The target is a peptidoglycan-binding domain-containing protein from Aurantimonas.

Target sequence: MSPTLKERDESMDVYALQIVLGALGYCTSMDGTYGRMTTNAVSHFQEKHKLPMTGEADSRTARRIKLEIQERGRRLRSAALAAGQVA

Starting nanobody, numbered sequentially along its chain: QVQLQESGGGLVQAGESLRLSCAASGGNLEDYIMGWFRQAPGKEREFVASIDGSGVITYAMDFVKGRFTISRDNSKNTLYLQMNSLKPEDTAVYYCAALDPSKLLSERGEDLYWGQGTQVTVSS

Predicted structure:
Amino acid sequence: MSPTLKERDESMDVYALQIVLGALGYCTSMDGTYGRMTTNAVSHFQEKHKLPMTGEADSRTARRIKLEIQERGRRLRSAALAAGQVA
Amino acid sequence: QVQLQESGGGLVQAGESLRLSCAASGGNLEDYIMGWFRQAPGKEREFVASIDGSGVITYAMDFVKGRFTISRDNSKNTLYLQMNSLKPEDTAVYYCAALDPSKLLSERGEDLYWGQGTQVTVSS
């Protein structure tokens, strides 16, 4: 269970969150500091996925981010299999 | 146990190119998000580019897109950064990073690894 990350936090966990948000297509700073850009990116993620728009990366939000990045990998893999006609 | 080692840095003139490499060991990094960061003297570490396990690339805003190209070779467990049209403001220590997205924000902090850095110096 991870701690909630929020504005003004500075840590390696913030770096990790920012990298994943960027990979998902959100505009955020990637400096290990939870600033306004990161707060806005998390709020946009929360809105899209019908989570409370707190701008804070609580355990529920972090779990959903993890699921989304993993699901993207599955979607790309499925597209490759369809093109190859594999059972 | 994941280890990252950068190489390819050096001193070059403005307008020249360099190719950085990051050799990874200590695990299967195929599904990791790999990236490059840089830190200029007196400044905070900043994002340059990343590439995920599916090959999706993210570049830092507009200032590096078109000049820098990130790539990876999973058969060699290696990440690359091709830097073209180098400018003095690109002078920094360049760091390789690897993130295991399956461990994002775990309490053990085993999701993000950094290399030791390679110096790039661009003279005018």

Every structure and binding outcome here comes from computation rather than experiment.

How does Leu99Ser + Asp111Leu compare with its parent, the starting nanobody, where CDR3's Leu99 rests on target Ala16, Ile19 and Val20 and its Asp111 lies near the like-charged target Asp13?

It probably underperforms the parent by a wide margin and is dropped. The variant cannot be placed reliably on the target, so its contacts are unknown. Losing leucine's cover of a hydrophobic patch may outweigh any relief of charge repulsion, though either replacement could be responsible.

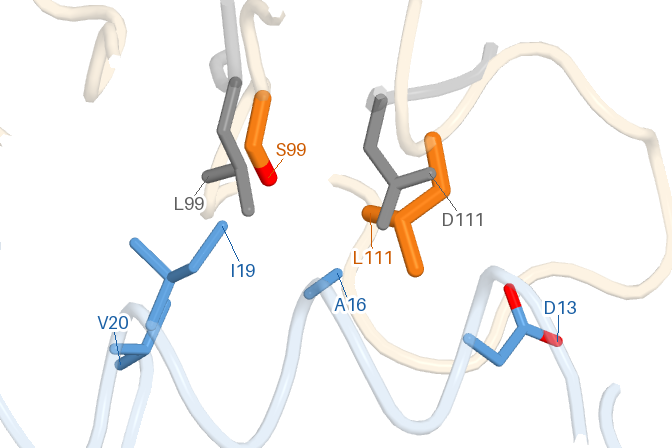
Leu99Ser + Asp111Leu, with old side chains in gray, new ones in orange, and target Asp13, Ala16, Ile19 and Val20 in blue. Dashes in these pictures mark polar contacts in a single prediction; the text counts only contacts that most of the models share.

If the parent acquires Ser54Ile + Pro101Val, changing a CDR2 residue against target Leu76 and a CDR3 residue against target Ile69, which way would binding move?

Upward, most likely, and this variant becomes the parent. Both positions keep their partners, while Ile54 adds target Arg77 and Val101 adds target Lys66. Framework Phe47 also engages target Tyr15 and Ile19. Better nonpolar contact along the target helix is plausible, but the credit belongs to the pair.

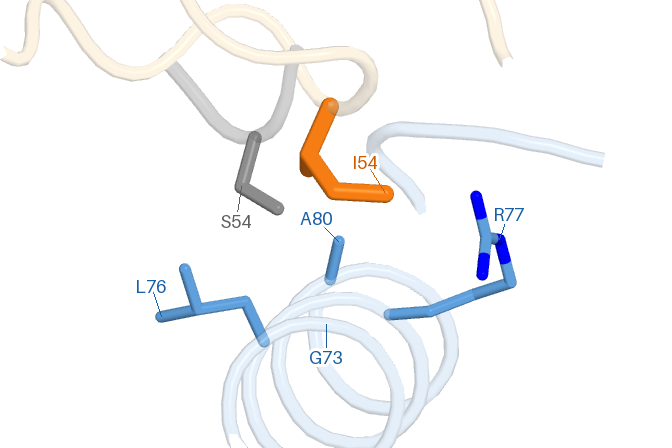
Ser54Ile beside target Gly73, Leu76, Arg77 and Ala80.

What is the binding outcome of Val101Ile, which enlarges the CDR3 valine touching target Lys66 and Ile69?

Impaired binding is predicted, so valine stays. Ile101 keeps target Ile69 but trades Lys66 for Gln70. Binder Leu99 loses target Val20, and binder Leu104 loses target Ile65 and a backbone hydrogen bond to Lys66. The extra bulk may nudge the loop out of place.

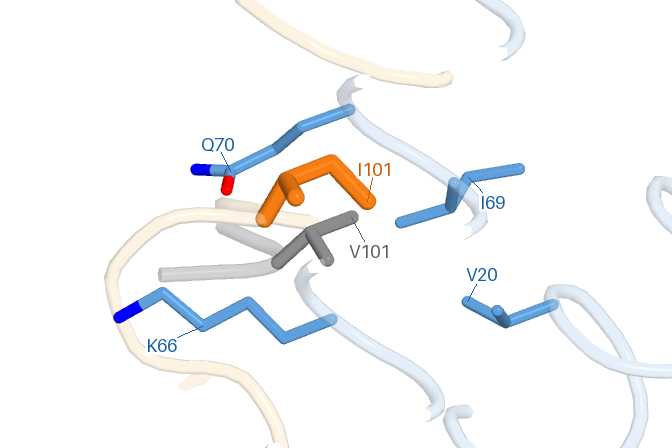
Val101Ile with target Val20, Lys66, Ile69 and Gln70.

What would you expect Asp52Thr to do to binding, given that this CDR2 aspartate forms a salt bridge with target Arg72?

Probably weaken it greatly, so the parent stands. Thr52 finds no lasting partner, and the binder also loses contact with target Ala23 and hydrogen bonds to Lys66 and Asp13. A neutral threonine cannot replace the charge pair, which may help position the whole nanobody.

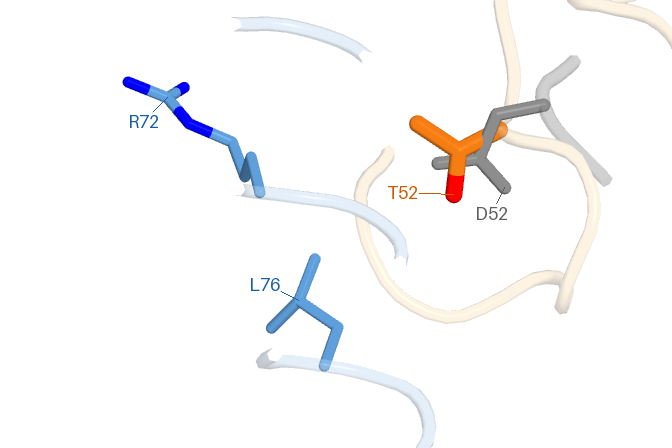
Asp52Thr near target Arg72 and Leu76.

Which direction does binding move with Leu112Phe, at a CDR3 position lying against target Met12 and Ala16?

Upward, by prediction, and Phe112 is carried forward. The ring keeps those contacts and extends to target Tyr15 and Ile19, while framework Phe37 picks up target Met12. A broader side chain seems to cover this hydrophobic helix face better, despite some lost contact at target Ile65 and Lys66.

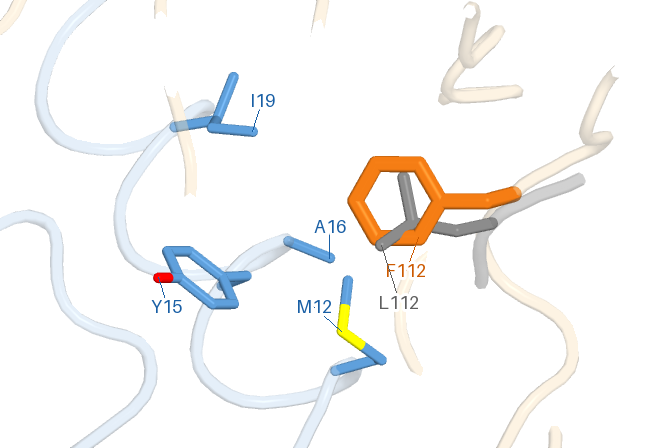
Leu112Phe with target Met12, Tyr15, Ala16 and Ile19.

What consequence does Ser102Ala + Glu110Ala have in CDR3, where Ser102 makes a backbone hydrogen bond to target Lys66 and Glu110 only grazes target Asp13?

Essentially none is predicted, and the parent is kept. Ala102 brushes target Lys66 and Gln70, and Ala110 remains at the fringe of target Asp13. Neither original side chain appears to contribute much.

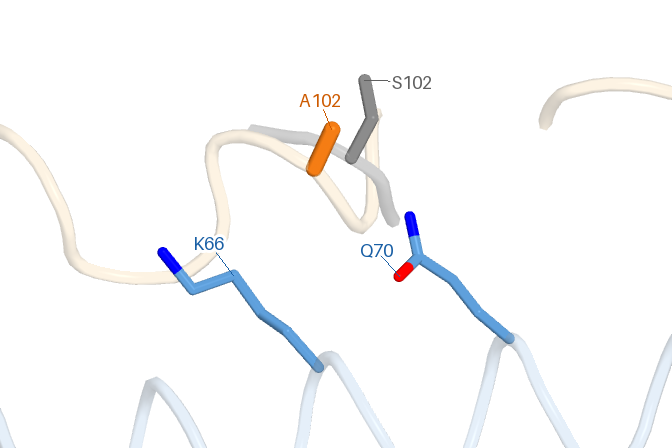
Ser102Ala near target Lys66 and Gln70.

How does Leu105Pro compare with the parent, whose CDR3 leucine sits among target Leu5, Asp13, Leu17 and Ala62 and makes a backbone hydrogen bond to target Ser2?

It probably underperforms and is set aside. Pro105 touches only target Ser2 and Ala62, without the hydrogen bond, and binder Leu104 leaves target Ala16. Proline's shorter reach and constrained backbone, which lacks an amide hydrogen, likely suit this site poorly.

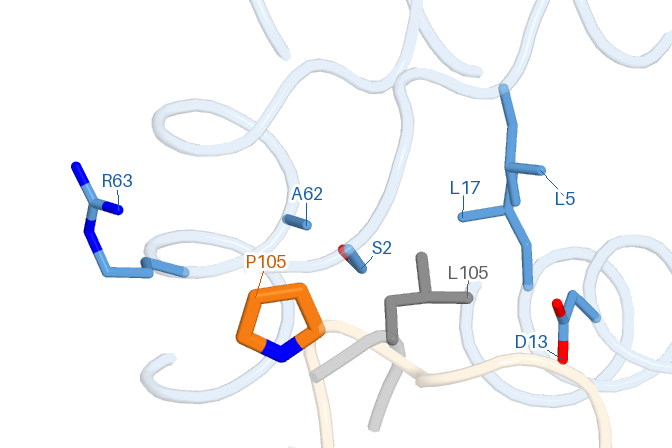
Leu105Pro among target Ser2, Leu5, Asp13, Leu17 and Ala62.

Suppose the parent takes on Ser106Phe, replacing a CDR3 serine that hydrogen-bonds to target Lys66 and, backbone to backbone, to target Ser2: where would binding go?

Probably nowhere, and serine is retained. Phe106 settles against target Leu5, Ala16, Leu17 and Ala62, but binder Leu104 gives up target Ala16 and binder Leu105 gives up target Asp13 and Leu17. The ring seems to take over its neighbours' surface for no net gain.

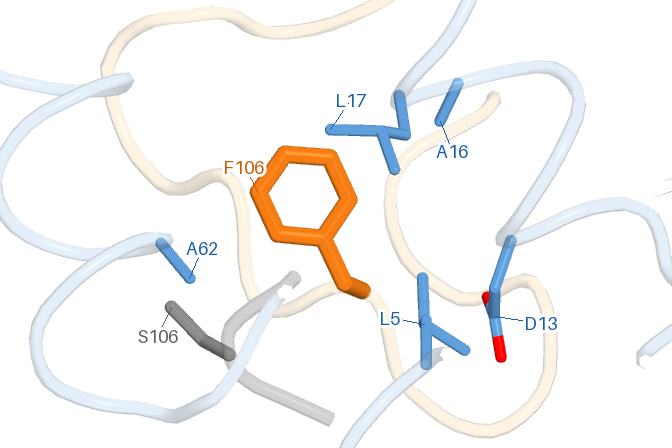
Ser106Phe, with the old binder laid onto the new pose, beside target Leu5, Ala16, Leu17 and Ala62.

How would you characterise Ile54Leu + Leu104Arg, when binder Ile54 touches target Leu76 and binder Leu104 lies against target Ala16, Val20 and Lys66?

Severely impaired binding is predicted, and neither replacement is kept. Leu54 still meets target Leu76, but Arg104 only skims target Lys66. Binder Leu105 shifts from target Asp13, Leu17 and Ala62 to Val20 and Ile65. A charge in this largely hydrophobic site is the likelier cause, though this variant cannot separate the replacements.

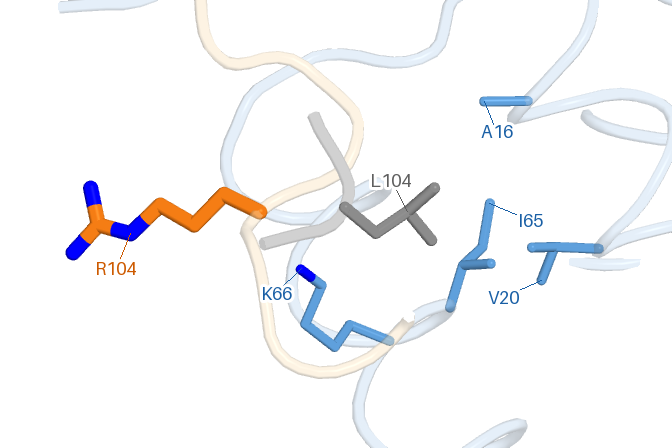
Leu104Arg with target Ala16, Val20, Ile65 and Lys66.

What should Glu107Asp + Gly109Ser do to binding, given that CDR3's Glu107 touches target Met1 and hydrogen-bonds to its backbone, while binder Gly109 makes a backbone hydrogen bond to target Asp13?

Probably weaken it, so the parent remains. Neither new residue holds a stable contact, and binder Leu105 loses target Leu17. Aspartate may be too short to reach, serine may disfavor a bend that glycine allows, or both.

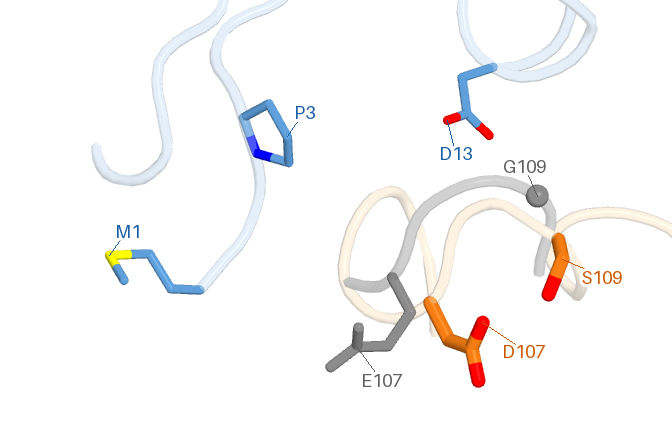
Glu107Asp + Gly109Ser near target Met1, Pro3 and Asp13.

Which way does binding move with Tyr59Trp, at a CDR2 position resting on target Met30?

It is predicted to stay level, and tyrosine is kept. Trp59 retains target Met30 and adds Gly22, which suggests that the larger ring fits but gains little useful surface.

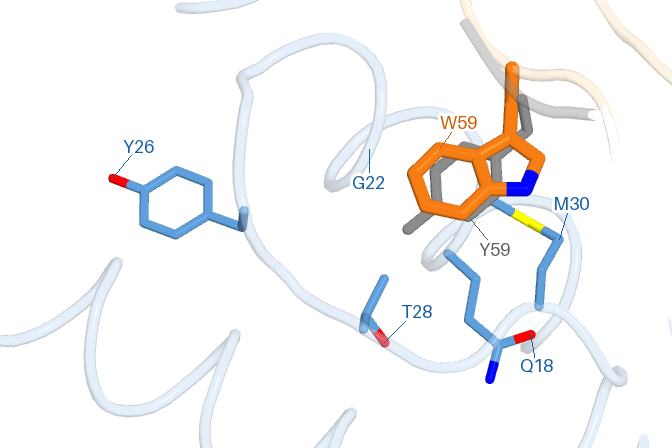
Tyr59Trp with target Gln18, Gly22, Tyr26, Thr28 and Met30.

What follows from Val101Ile + Glu107Leu, where binder Val101 contacts target Ile69 and binder Glu107 hydrogen-bonds to the backbone of target Met1?

Modelled binding becomes weaker, and the pair is discarded. Ile101 again adds target Gln70, while Leu107 exchanges target Met1 for Pro3, Thr4, Leu5 and Asp13. Val101Ile alone is unfavorable in an earlier parent and could explain the decline, leaving the effect of Leu107 uncertain.

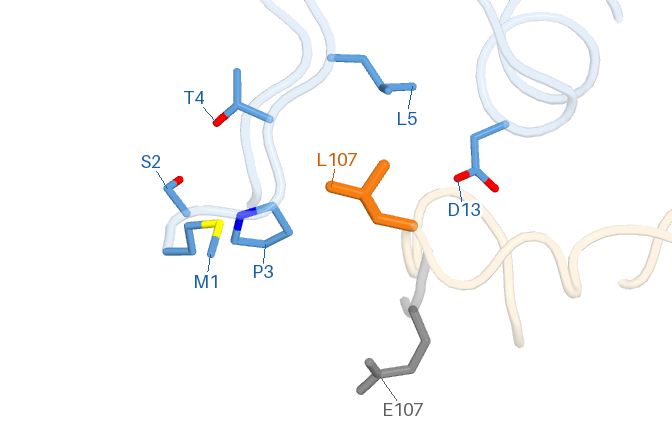
Glu107Leu beside target Met1, Pro3, Thr4, Leu5 and Asp13.

How does Ile54Leu alone compare with the parent, whose CDR2 isoleucine leans on target Leu76?

It probably matches the parent, which stays in place. Leu54 touches target Leu76 and Arg77, so either aliphatic shape seems to serve. This also points to Leu104Arg as the source of the large predicted loss when the two are combined.

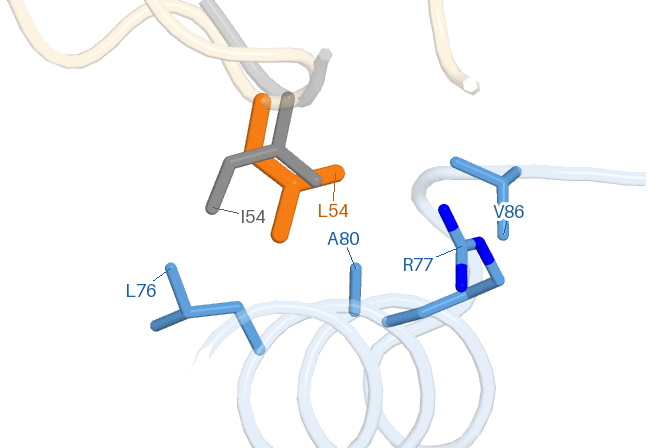
Ile54Leu near target Leu76, Arg77, Ala80 and Val86.

If CDR2 acquires Ile54Pro + Val56Leu, where the isoleucine contacts target Leu76 and the valine scarcely reaches target Arg72, which direction would binding take?

Most likely it stays flat, and the parent is unchanged. Pro54 and Leu56 both meet target Leu76. This patch appears to accept varied nonpolar side chains, although one replacement could be offsetting the other.

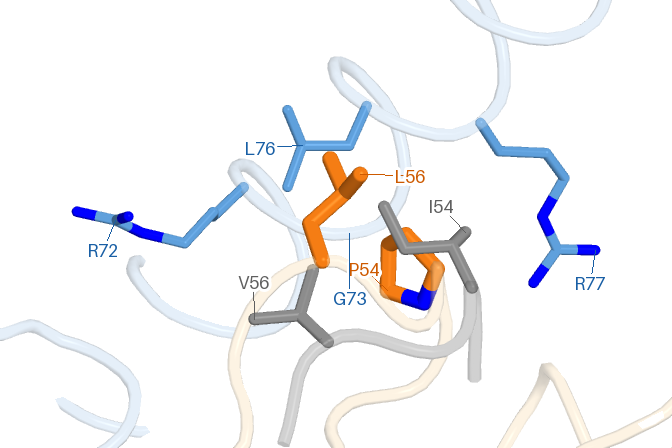
Ile54Pro + Val56Leu with target Arg72, Gly73, Leu76 and Arg77.

What is the outcome of Leu104Trp, replacing the CDR3 leucine seated against target Ala16, Val20 and Lys66?

Impaired binding is expected, so leucine stays. Trp104 keeps those partners and adds target Leu17 and Ile65, but binder Leu105 loses target Asp13 and Leu17. The large ring may crowd its neighbour. Taken with the arginine variant, this suggests a site that prefers moderate size as well as hydrophobicity.

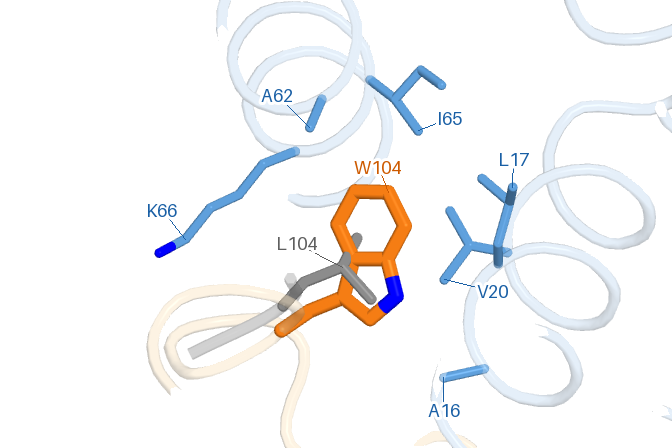
Leu104Trp among target Ala16, Leu17, Val20, Ile65 and Lys66.

What would you expect from Gly53Lys + Thr58Gln in CDR2, where the glycine has no persistent target contact and the threonine touches target Ala23?

Probably stronger binding, and this variant becomes the parent. Gln58 hydrogen-bonds to the backbone of target Ile19 and lies against Gly22, while Lys53 has no steady partner. Nearby, binder Ile33 moves from target Ile69 to Ile19, and binder Ile54 gains target Arg72. Glutamine's longer polar reach is an appealing explanation, but an indirect effect of Lys53 on the loop cannot be excluded.

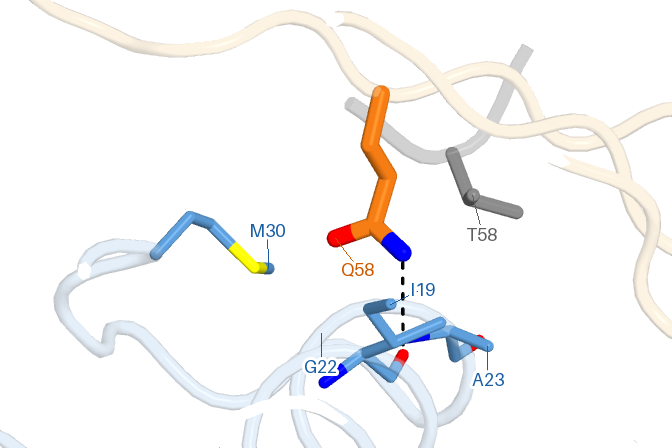
Thr58Gln with target Ile19, Gly22, Ala23 and Met30.

Where does binding go with Ser50Trp + Arg108Phe, given that CDR2's Ser50 lightly brushes target Ile19 and CDR3's Arg108 shares a backbone-to-backbone hydrogen bond with target Met1?

Sharply downward, by prediction, so the parent is retained. Trp50 contacts target Ile19, Ala23 and Met30, and Phe108 moves to target Pro3 and Leu5. Binder Phe37 and Phe47 both lose target Ile19, and binder Gln58 loses its hydrogen bond there. Tryptophan may be displacing established contacts, though Phe108 may share the blame.

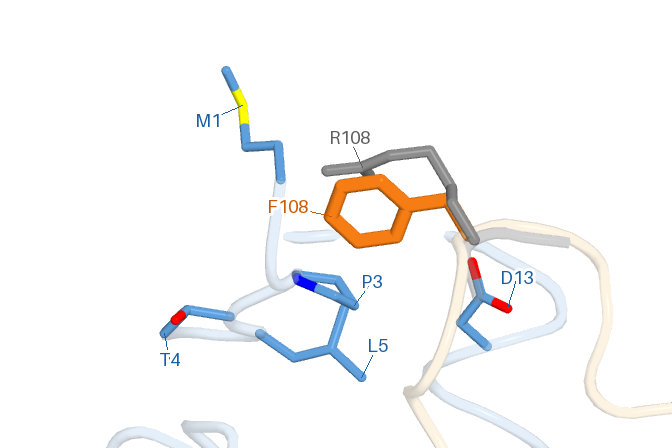
Arg108Phe near target Met1, Pro3, Thr4, Leu5 and Asp13.

The best design overall carries Gly53Lys + Ser54Ile + Thr58Gln + Pro101Val + Leu112Phe. Its interface is modelled with confidence, and it is predicted to bind far better than the starting nanobody.

Final sequence: QVQLQESGGGLVQAGESLRLSCAASGGNLEDYIMGWFRQAPGKEREFVASIDKIGVIQYAMDFVKGRFTISRDNSKNTLYLQMNSLKPEDTAVYYCAALDVSKLLSERGEDFYWGQGTQVTVSS

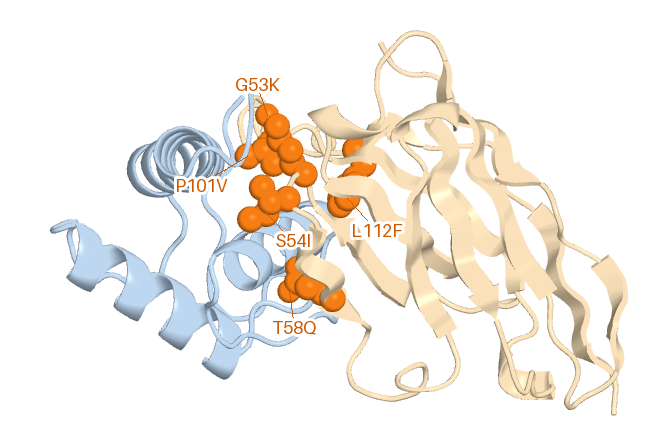
The whole final complex, with the target in pale blue, the binder in pale orange and side chains that differ from the start as orange spheres.

What, then, does this target want from a binder?

The predictions favor close hydrophobic cover of the target helix bearing Met12, Tyr15, Ala16, Ile19 and Val20. The binder supplies it through framework Phe37, Phe47 and Trp114, leucines at 99 and 104, and phenylalanine in preference to leucine at 112. Binder Leu105 extends this cover to target Leu5 and Ala62, and a compact Val101 suits target Ile69.

Among polar contacts, they favor binder Asp52 opposite target Arg72. On evidence from paired replacements, they also favor binder Gln58, accompanied by Lys53, reaching the backbone of target Ile19, and binder Glu107 and Gly109 beside target Met1 and Asp13. Binder positions 54, 56, 59, 102, 106 and 110 appear more forgiving.

They disfavor removing the salt bridge, placing charge or a large ring at binder position 104, proline at 105 and isoleucine at 101. Serine at 99 and tryptophan at 50 are also suspect, though each appears only in a pair. Added bulk tends to bring no predicted benefit when it takes surface that neighbouring binder residues already cover.